Client: What surface does this minibinder cover on its target, a bacterial phosphohydrolase?

The target sequence is: MQTYTGRAFYPLDPRPQDVAIDDIAHALAHLCRYGGHSRFFYSVAEHSLLLARYAAASPDMAPKDAADLALCALLHDASEAYLVDVPRPLKIMLPLYAVMEARVQAAIAARFGLSHGLSGLVRDLDHRILTDERLQLMETPPQPWATDAEPLGVIITGMSPRRAEREFLDEFHRLRWGAR

The starting binder is: MTREELSNYAKEYIADEYLKKLEKAKPKKGKKRRKEIIKIYKEFAKSREKFQKIFADFEGETLEEFKEAWKKN

Predicted structure:
């Protein structure tokens, strides 16, 4: 595929050298979450920003460790920049999709030197933000949501794609400095 | 400033009040904190609905003009 910056990227054979942060930021800023069914536009980039900023502000972690966690959180959905978001019912019918998604995510992790072993903490944050997102973005459901996770306490502004792209890039560069 | 840029700044202006409320609630944990956050989010949702209505009819060009329209409603 040809990316936003004009690079060739191969989703079935992803290489770290073909990954670019500008392509990721641009694509994630234009991808809606919840399939576009939220009450207003909510990008994958804004979601990633909220998680990263929450992680970076963790008072219980050394600054370097918080920056490492925040960078992993910022990029945890970065494979969606190269892969179409597929609804879970269809994903179950596409067993090779999970394999390709994992390969793309591994190339991204290698490209940026992401810390290993932080996936559990990122997953916890990603689960908790669903409470914040549900309450701010969605109509009251006909049945209660199954989740009871403790909300993060973040405000979702509904950033435009251009704003989300710029802030995503700025946060990536800030976190790279902090991880050093 | 473009209408898109103005919309982003206006959303941030409105959100700042609720962000401050969340920070004041932050030291508390458990069910009491959860209930306070839910209350704040419900208030913010009403402000978001008000924003959509006001901004759709807003003809000004600056954030300060928007703030005046916001206060009048």
């Amino acid at each position: 595929m040809q990316t936003y910056t004009g690079r060739a990227f191969y989703p079935l054979d992803p290489r770290p050298q073909d990954v670019a942060i500008d392509d990721i930021a641009h694509a994630l800023a234009h991808l809606c979450r919840y399939g576009g069914h939220s009450r207003f536009f909510y990008s994958v980039a804004e979601h990633s920003l909220l998680l990263a900023r929450y992680a970076a502000a963790s008072p219980d972690m050394a600054p370097k460790d918080a920056a490492d966690l925040a960078l992993c959180a910022l990029l945890h959905d970065a494979s969606e920049a190269y892969l179409v978001d597929v609804p879970r019912p269809l994903k179950i019918m596409l067993p090779l999709y999970a394999v390709m998604e994992a390969r793309v995510q591994a190339a991204i992790a290698a490209r940026f030197g992401l810390s290993h072993g932080l996936s559990g903490l990122v997953r916890d944050l990603d689960h908790r933000i669903l409470t914040d997102e549900r309450l701010q973005l969605m109509e009251t459901p006909p049945q209660p949501w199954a989740t009871d996770a403790e909300p993060l306490g973040v405000i979702i502004t509904g950033m435009s794609p251009r704003r989300a792209e710029r802030e995503f890039l700025d946060e990536f560069h800030r976190l790279r400095w902090g991880a050093r | 400033m473009t209408r898109e840029e103005l919309s982003n700044y206006a959303k941030e202006y409105i959100a700042d009040e609720y962000l401050k409320k969340l920070e004041k609630a932050k030291p508390k944990k458990g069910k009491k904190r959860r209930k306070e956050i839910i209350k704040i989010y419900k208030e913010f949702a009403k402000s978001r609905e008000k924003f959509q209505k006001i901004f759709a009819d807003f003809e000004g060009e600056t954030l300060e003009e928007f703030k005046e329209a916001w206060k009048k409603n």

Consultant: Two binder helices lie across a long target loop, Asp148 to Ser160, and reach the neighbouring helices and a second loop bearing Arg39 and Phe40. However plausible they seem, all the structures and binding effects here are computed, not measured. Each trial is compared with the best design so far, the reference.

Client: The first swap is R33H, in helix 2, where Arg33 forms a salt bridge with target Glu150. How does the variant bind?

Consultant: More weakly than the reference, by prediction. No reliable bound arrangement emerges. Histidine is shorter and mostly neutral, so it probably cannot maintain the charge pair.

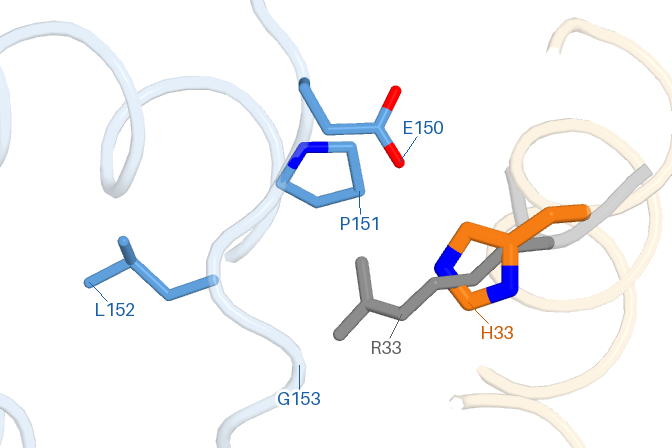
R33H near target Glu150 to Gly153, with the old side chain gray, the new one orange and target residues blue. Only one of the repeated predictions is pictured each time, with dashes for its possible hydrogen bonds; a bond that most other predictions lack is treated as absent in the text.

Client: In helix 1, Tyr9 only grazes target Arg163. What is the outcome of Y9E?

Consultant: A large predicted improvement, and this becomes the reference. Glu9 forms a salt bridge with Arg163, and binder Lys11 now rests against target Thr157. The likely gain is that a marginal contact becomes a pairing of opposite charges.

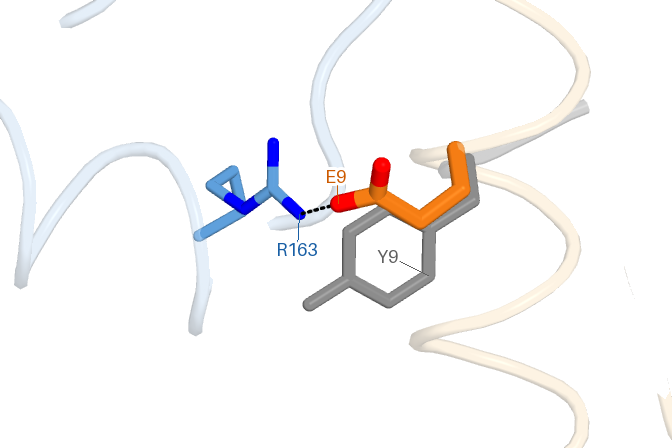
Y9E beside target Arg163.

Client: Glu4, in helix 1, lies against target Ser160, hydrogen-bonds to it and pairs with target Arg162. How would you rate E4L for affinity?

Consultant: Strongly negative, the prediction suggests. The binder's placement becomes uncertain, plausibly because leucine can supply neither the hydrogen bond nor the charge.

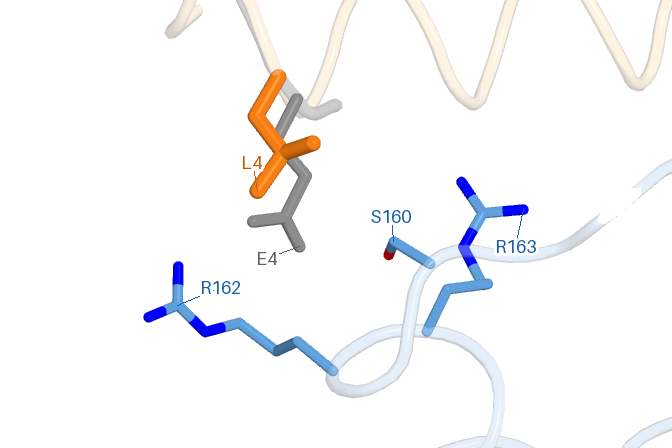
E4L laid onto the earlier design's pose, with target Ser160, Arg162 and Arg163.

Client: Phe44, in helix 2, sits against target Gln136, Ile155 and Ile156. How does F44Q compare?

Consultant: It is expected to bind more weakly than the reference. Gln44 still touches Ile155 and hydrogen-bonds to the Ile156 backbone, but that apparently fails to repay the loss of the ring's broad nonpolar contact.

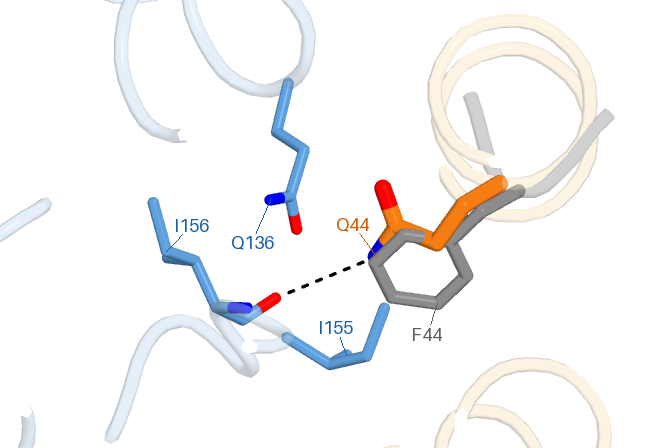
F44Q with target Gln136, Ile155 and Ile156.

Client: Arg34, in helix 2, skims the target loop from Asp148 to Pro151. What comes of R34Y?

Consultant: A large reduction in predicted binding, with no dependable pose. Such light contacts hardly explain that, though the target's Asp148 and Glu150 may favor a flexible positive side chain nearby over a neutral ring.

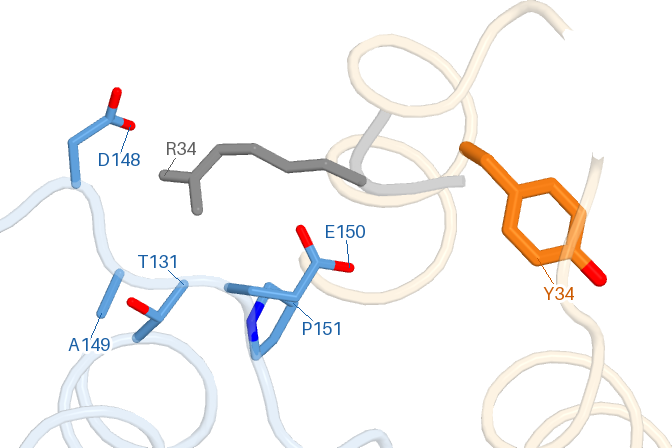
R34Y laid onto the earlier design's pose, with target Thr131 and Asp148 to Pro151.

Client: F44Y adds a hydroxyl to the binder ring that meets target Gln136, Ile155 and Ile156. Positive, negative or null?

Consultant: Negative by a wide margin, as modelled. Tyr44 keeps those contacts and hydrogen-bonds to the Ile156 backbone, while binder Glu4 loses its salt bridge to target Arg162. As with glutamine, a polar group here may cost more in shedding water than its new bond returns.

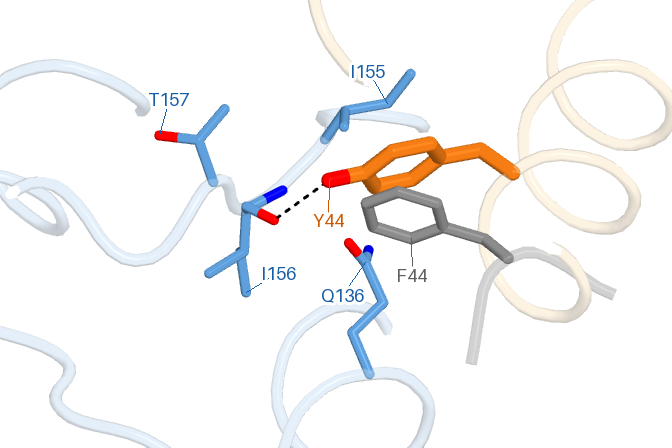
F44Y with target Gln136 and Ile155 to Thr157.

Client: Arg48, in helix 2, leans on target Phe40 and hydrogen-bonds to the backbone of target Thr157. How does R48N bind?

Consultant: Far more weakly than the reference, according to the prediction, and without a well-defined position. Asparagine can donate hydrogen bonds but is probably too short to reach these partners.

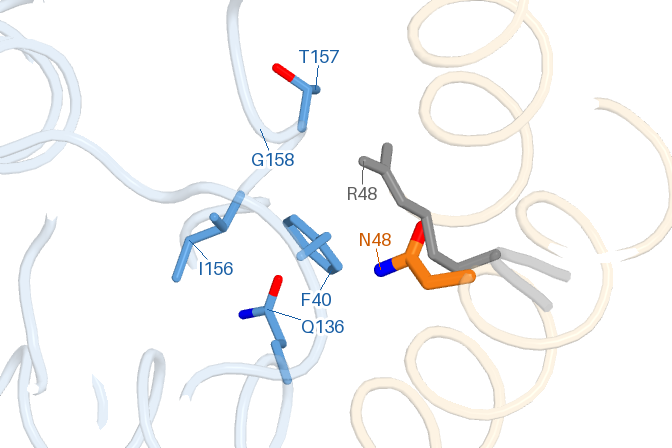
R48N with target Phe40, Gln136 and Ile156 to Gly158.

Client: Leu22, in helix 1, contacts target Gly153 and Ile155. What is the result of L22V?

Consultant: A steep drop in computed binding, leaving no trustworthy picture of the complex. Valine is nonpolar too, but it is shorter and less suited to a helix, and either difference could matter.

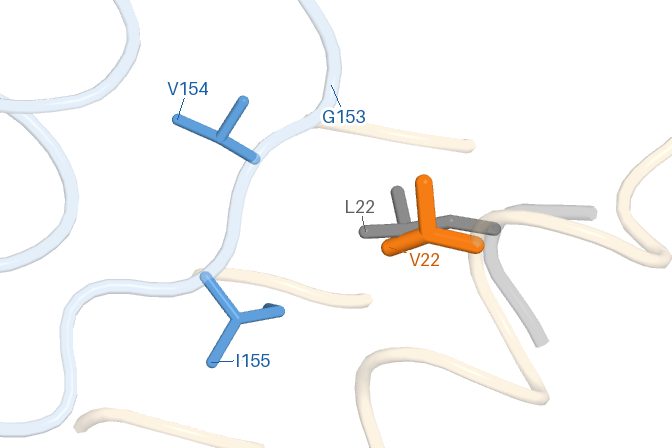
L22V beside target Gly153, Val154 and Ile155.

Client: Tyr41, in helix 2, touches target Asp132, Leu135, Gln136 and Ile155, with hydrogen bonds to Asp132 and the target's Val154 backbone. How do you rate Y41Q?

Consultant: Strongly positive in the prediction, so it joins Y9E in the reference. Gln41 keeps the hydrogen bonds and still lies against Asp132 and Gln136. Binder Lys42 now meets Leu135, while binder Phe44 leaves Gln136. Perhaps a slimmer side chain satisfies the same polar partners with less crowding, though the contacts alone don't explain so large a gain.

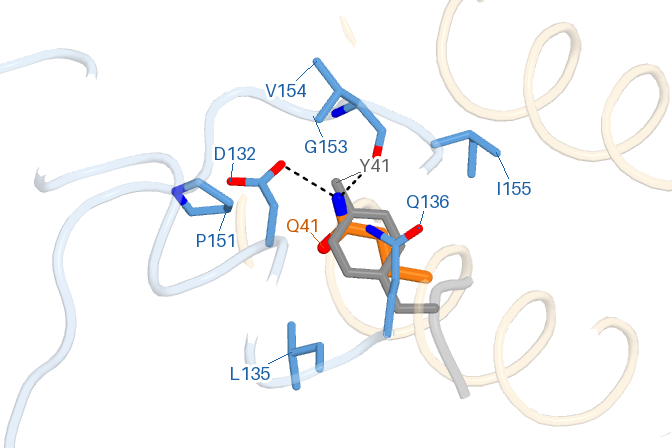
Y41Q among target Asp132, Leu135, Gln136, Val154 and Ile155.

Client: R48F puts a ring where binder Arg48 meets target Phe40 and the Thr157 backbone. How does that compare with the reference?

Consultant: It is predicted to bind much more weakly. Phe48 touches both residues but cannot make the hydrogen bond. Binder Lys11 gains one to the Thr157 backbone, yet binder Gln41 and Phe44 lose their packing against target Asp132 and Ile156, respectively. Together with R48N, this suggests the position needs both length and a hydrogen-bond donor.

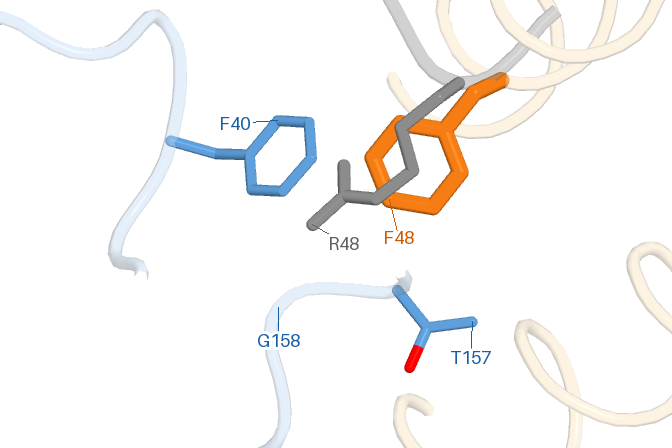
R48F with target Phe40, Thr157 and Gly158.

Client: Binder Glu9 has its salt bridge with target Arg163. What is the outcome of E9F?

Consultant: A large predicted reduction, with no clear docking arrangement. Like the original tyrosine, phenylalanine offers Arg163 a neutral ring, which supports the idea that negative charge is what counts here.

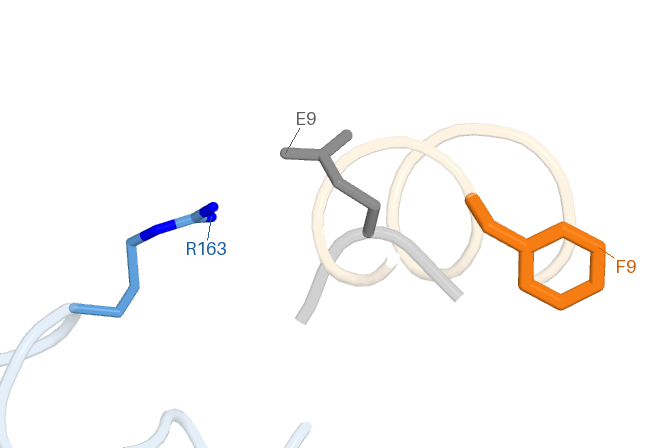
E9F laid onto the earlier design's pose, beside target Arg163.

Client: Binder Glu4 rests against target Ser160 and Arg162, with a hydrogen bond to the former and a salt bridge to the latter. What rating does E4N get?

Consultant: Strongly negative for computed affinity. Asn4 makes no lasting target contact, and binder Asn8 loses its hold on target Ser160 and Arg163. Binder Leu22 and Phe44 gain contact with target Val154 and Gln136, respectively, without making up the difference. Since leucine also fares badly, glutamate's reach and charge may help seat this end of helix 1.

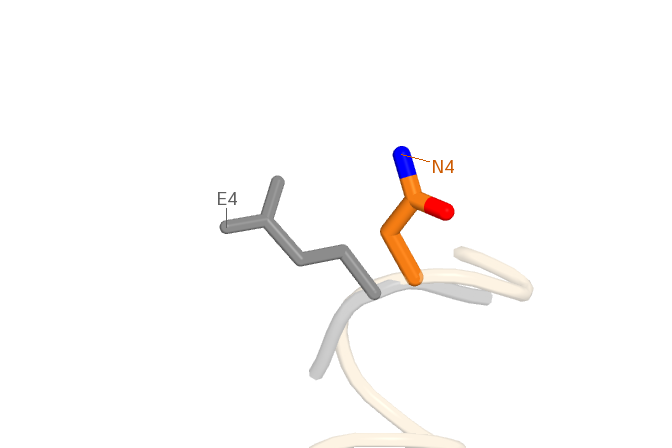
E4N, with the old binder laid onto the new pose.

Client: Asn8, in helix 1, hydrogen-bonds to the side chain and backbone of target Ser160 and touches target Arg163. How does N8D bind?

Consultant: More tightly than the reference, as modelled, and it is carried forward with Y9E and Y41Q. Asp8 keeps the same contacts, although binder Glu4 loses its hydrogen bond to Ser160. Aspartate has nearly the same shape, so the benefit probably comes from its charge, which can strengthen hydrogen bonds and complement Arg163.

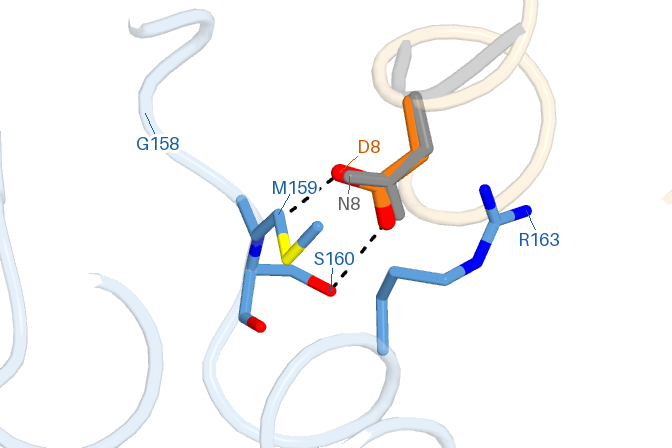
N8D with target Gly158, Met159, Ser160 and Arg163.

Client: Glu23, in helix 1, has no persistent contact with the target. What follows from E23K?

Consultant: No meaningful shift in predicted binding, so the reference stays. Lys23 also stays clear of the target, which is presumably why reversing the charge matters so little.

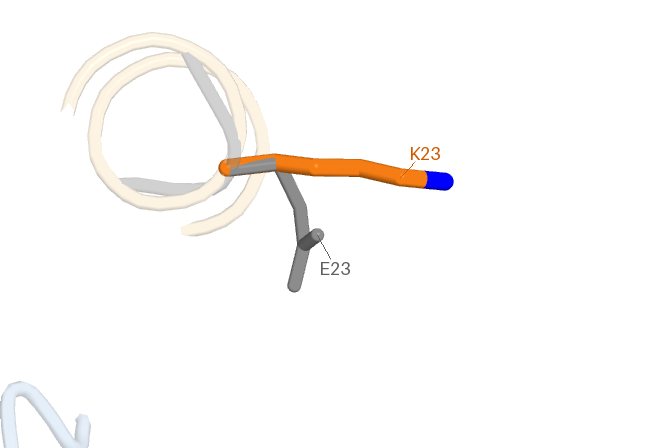
E23K, with no target residue close enough to draw.

Client: Glu49, in helix 2, forms a salt bridge with target Arg39. Is E49Y positive, negative or null?

Consultant: Most likely null, going by the prediction, and it is not kept. Tyr49 lies against target Arg39 and Phe40 and hydrogen-bonds to the target's Gln136 backbone, while binder Gln52 also reaches Phe40. These gains seem roughly to offset the lost salt bridge.

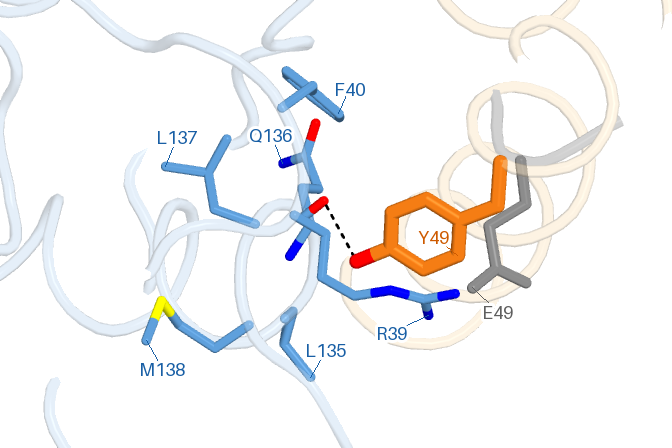
E49Y with target Arg39, Phe40 and Leu135 to Met138.

Client: Tyr18, in helix 1, rests on target Ile155. How does Y18I compare?

Consultant: It is expected to bind far more weakly than the reference. Ile18 makes no stable target contact, and the binder shifts. Its Glu4 and Asp8 let go of target Ser160, its Glu12 gains contacts with Ser160 and target Arg163, and its Asp16 pairs with Arg163. The long ring may prop helix 1 in place in a way isoleucine cannot.

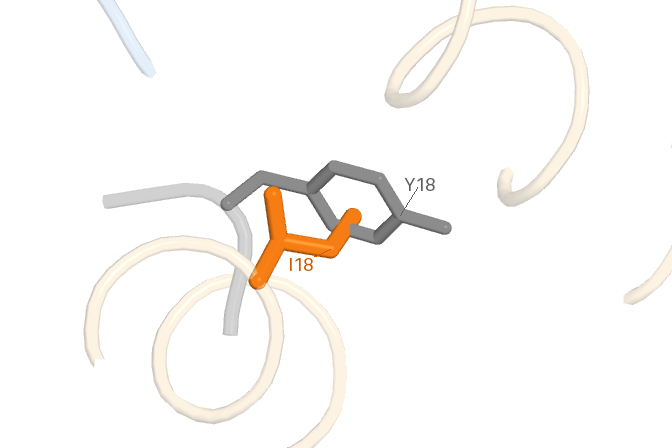
Y18I, with the old binder laid onto the new pose.

Client: E9D shortens the binder acid that pairs with target Arg163. What is the outcome?

Consultant: No real change is predicted, and Glu9 stays. Asp9 preserves the salt bridge, though binder Arg34 loses one with target Glu150. Charge appears to matter more than length at position 9.

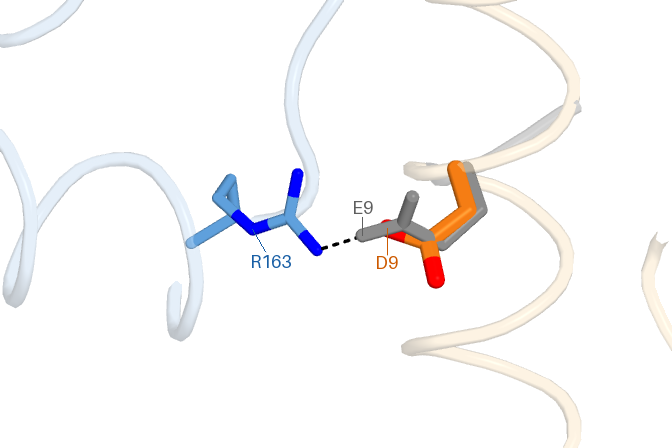
E9D beside target Arg163.

Client: Which design ranks best overall?

Consultant: The one carrying N8D, Y9E and Y41Q. It is predicted to bind far better than the start, with a confidently modelled interface.

Its sequence is: MTREELSDEAKEYIADEYLKKLEKAKPKKGKKRRKEIIKIQKEFAKSREKFQKIFADFEGETLEEFKEAWKKN

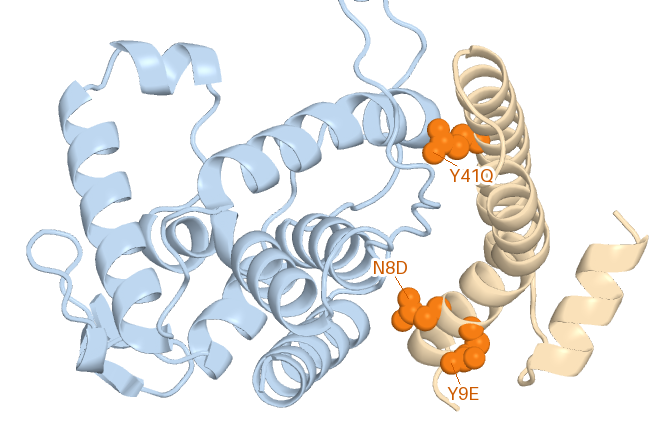
The final complex, with the target pale blue, the binder pale orange and side chains that differ from the start as orange spheres.

Client: So what does this target want from a binder?

Consultant: The predictions favor acids on helix 1 facing the target's Ser160, Arg162 and Arg163: glutamate at binder position 4, aspartate at 8 and either at 9. At the acidic end of the target loop, around Asp148 and Glu150, they favor the opposite charge, supplied by binder Arg33 and Arg34.

Between these patches, target Ile155 is best covered by large, mostly nonpolar side chains, the binder's Tyr18, Leu22 and Phe44. Binder position 41 does better with glutamine than tyrosine for bonding to target Asp132 and the Val154 backbone, and position 48 favors arginine, which spans target Phe40 and the Thr157 backbone. Binder positions 23 and 49 tolerate the swaps tried.

The predictions argue against neutralizing the binder's charges at 4, 9, 33, 34 or 48, shortening its side chains at 18 or 22, or adding a polar group at 44, even one that makes a new hydrogen bond.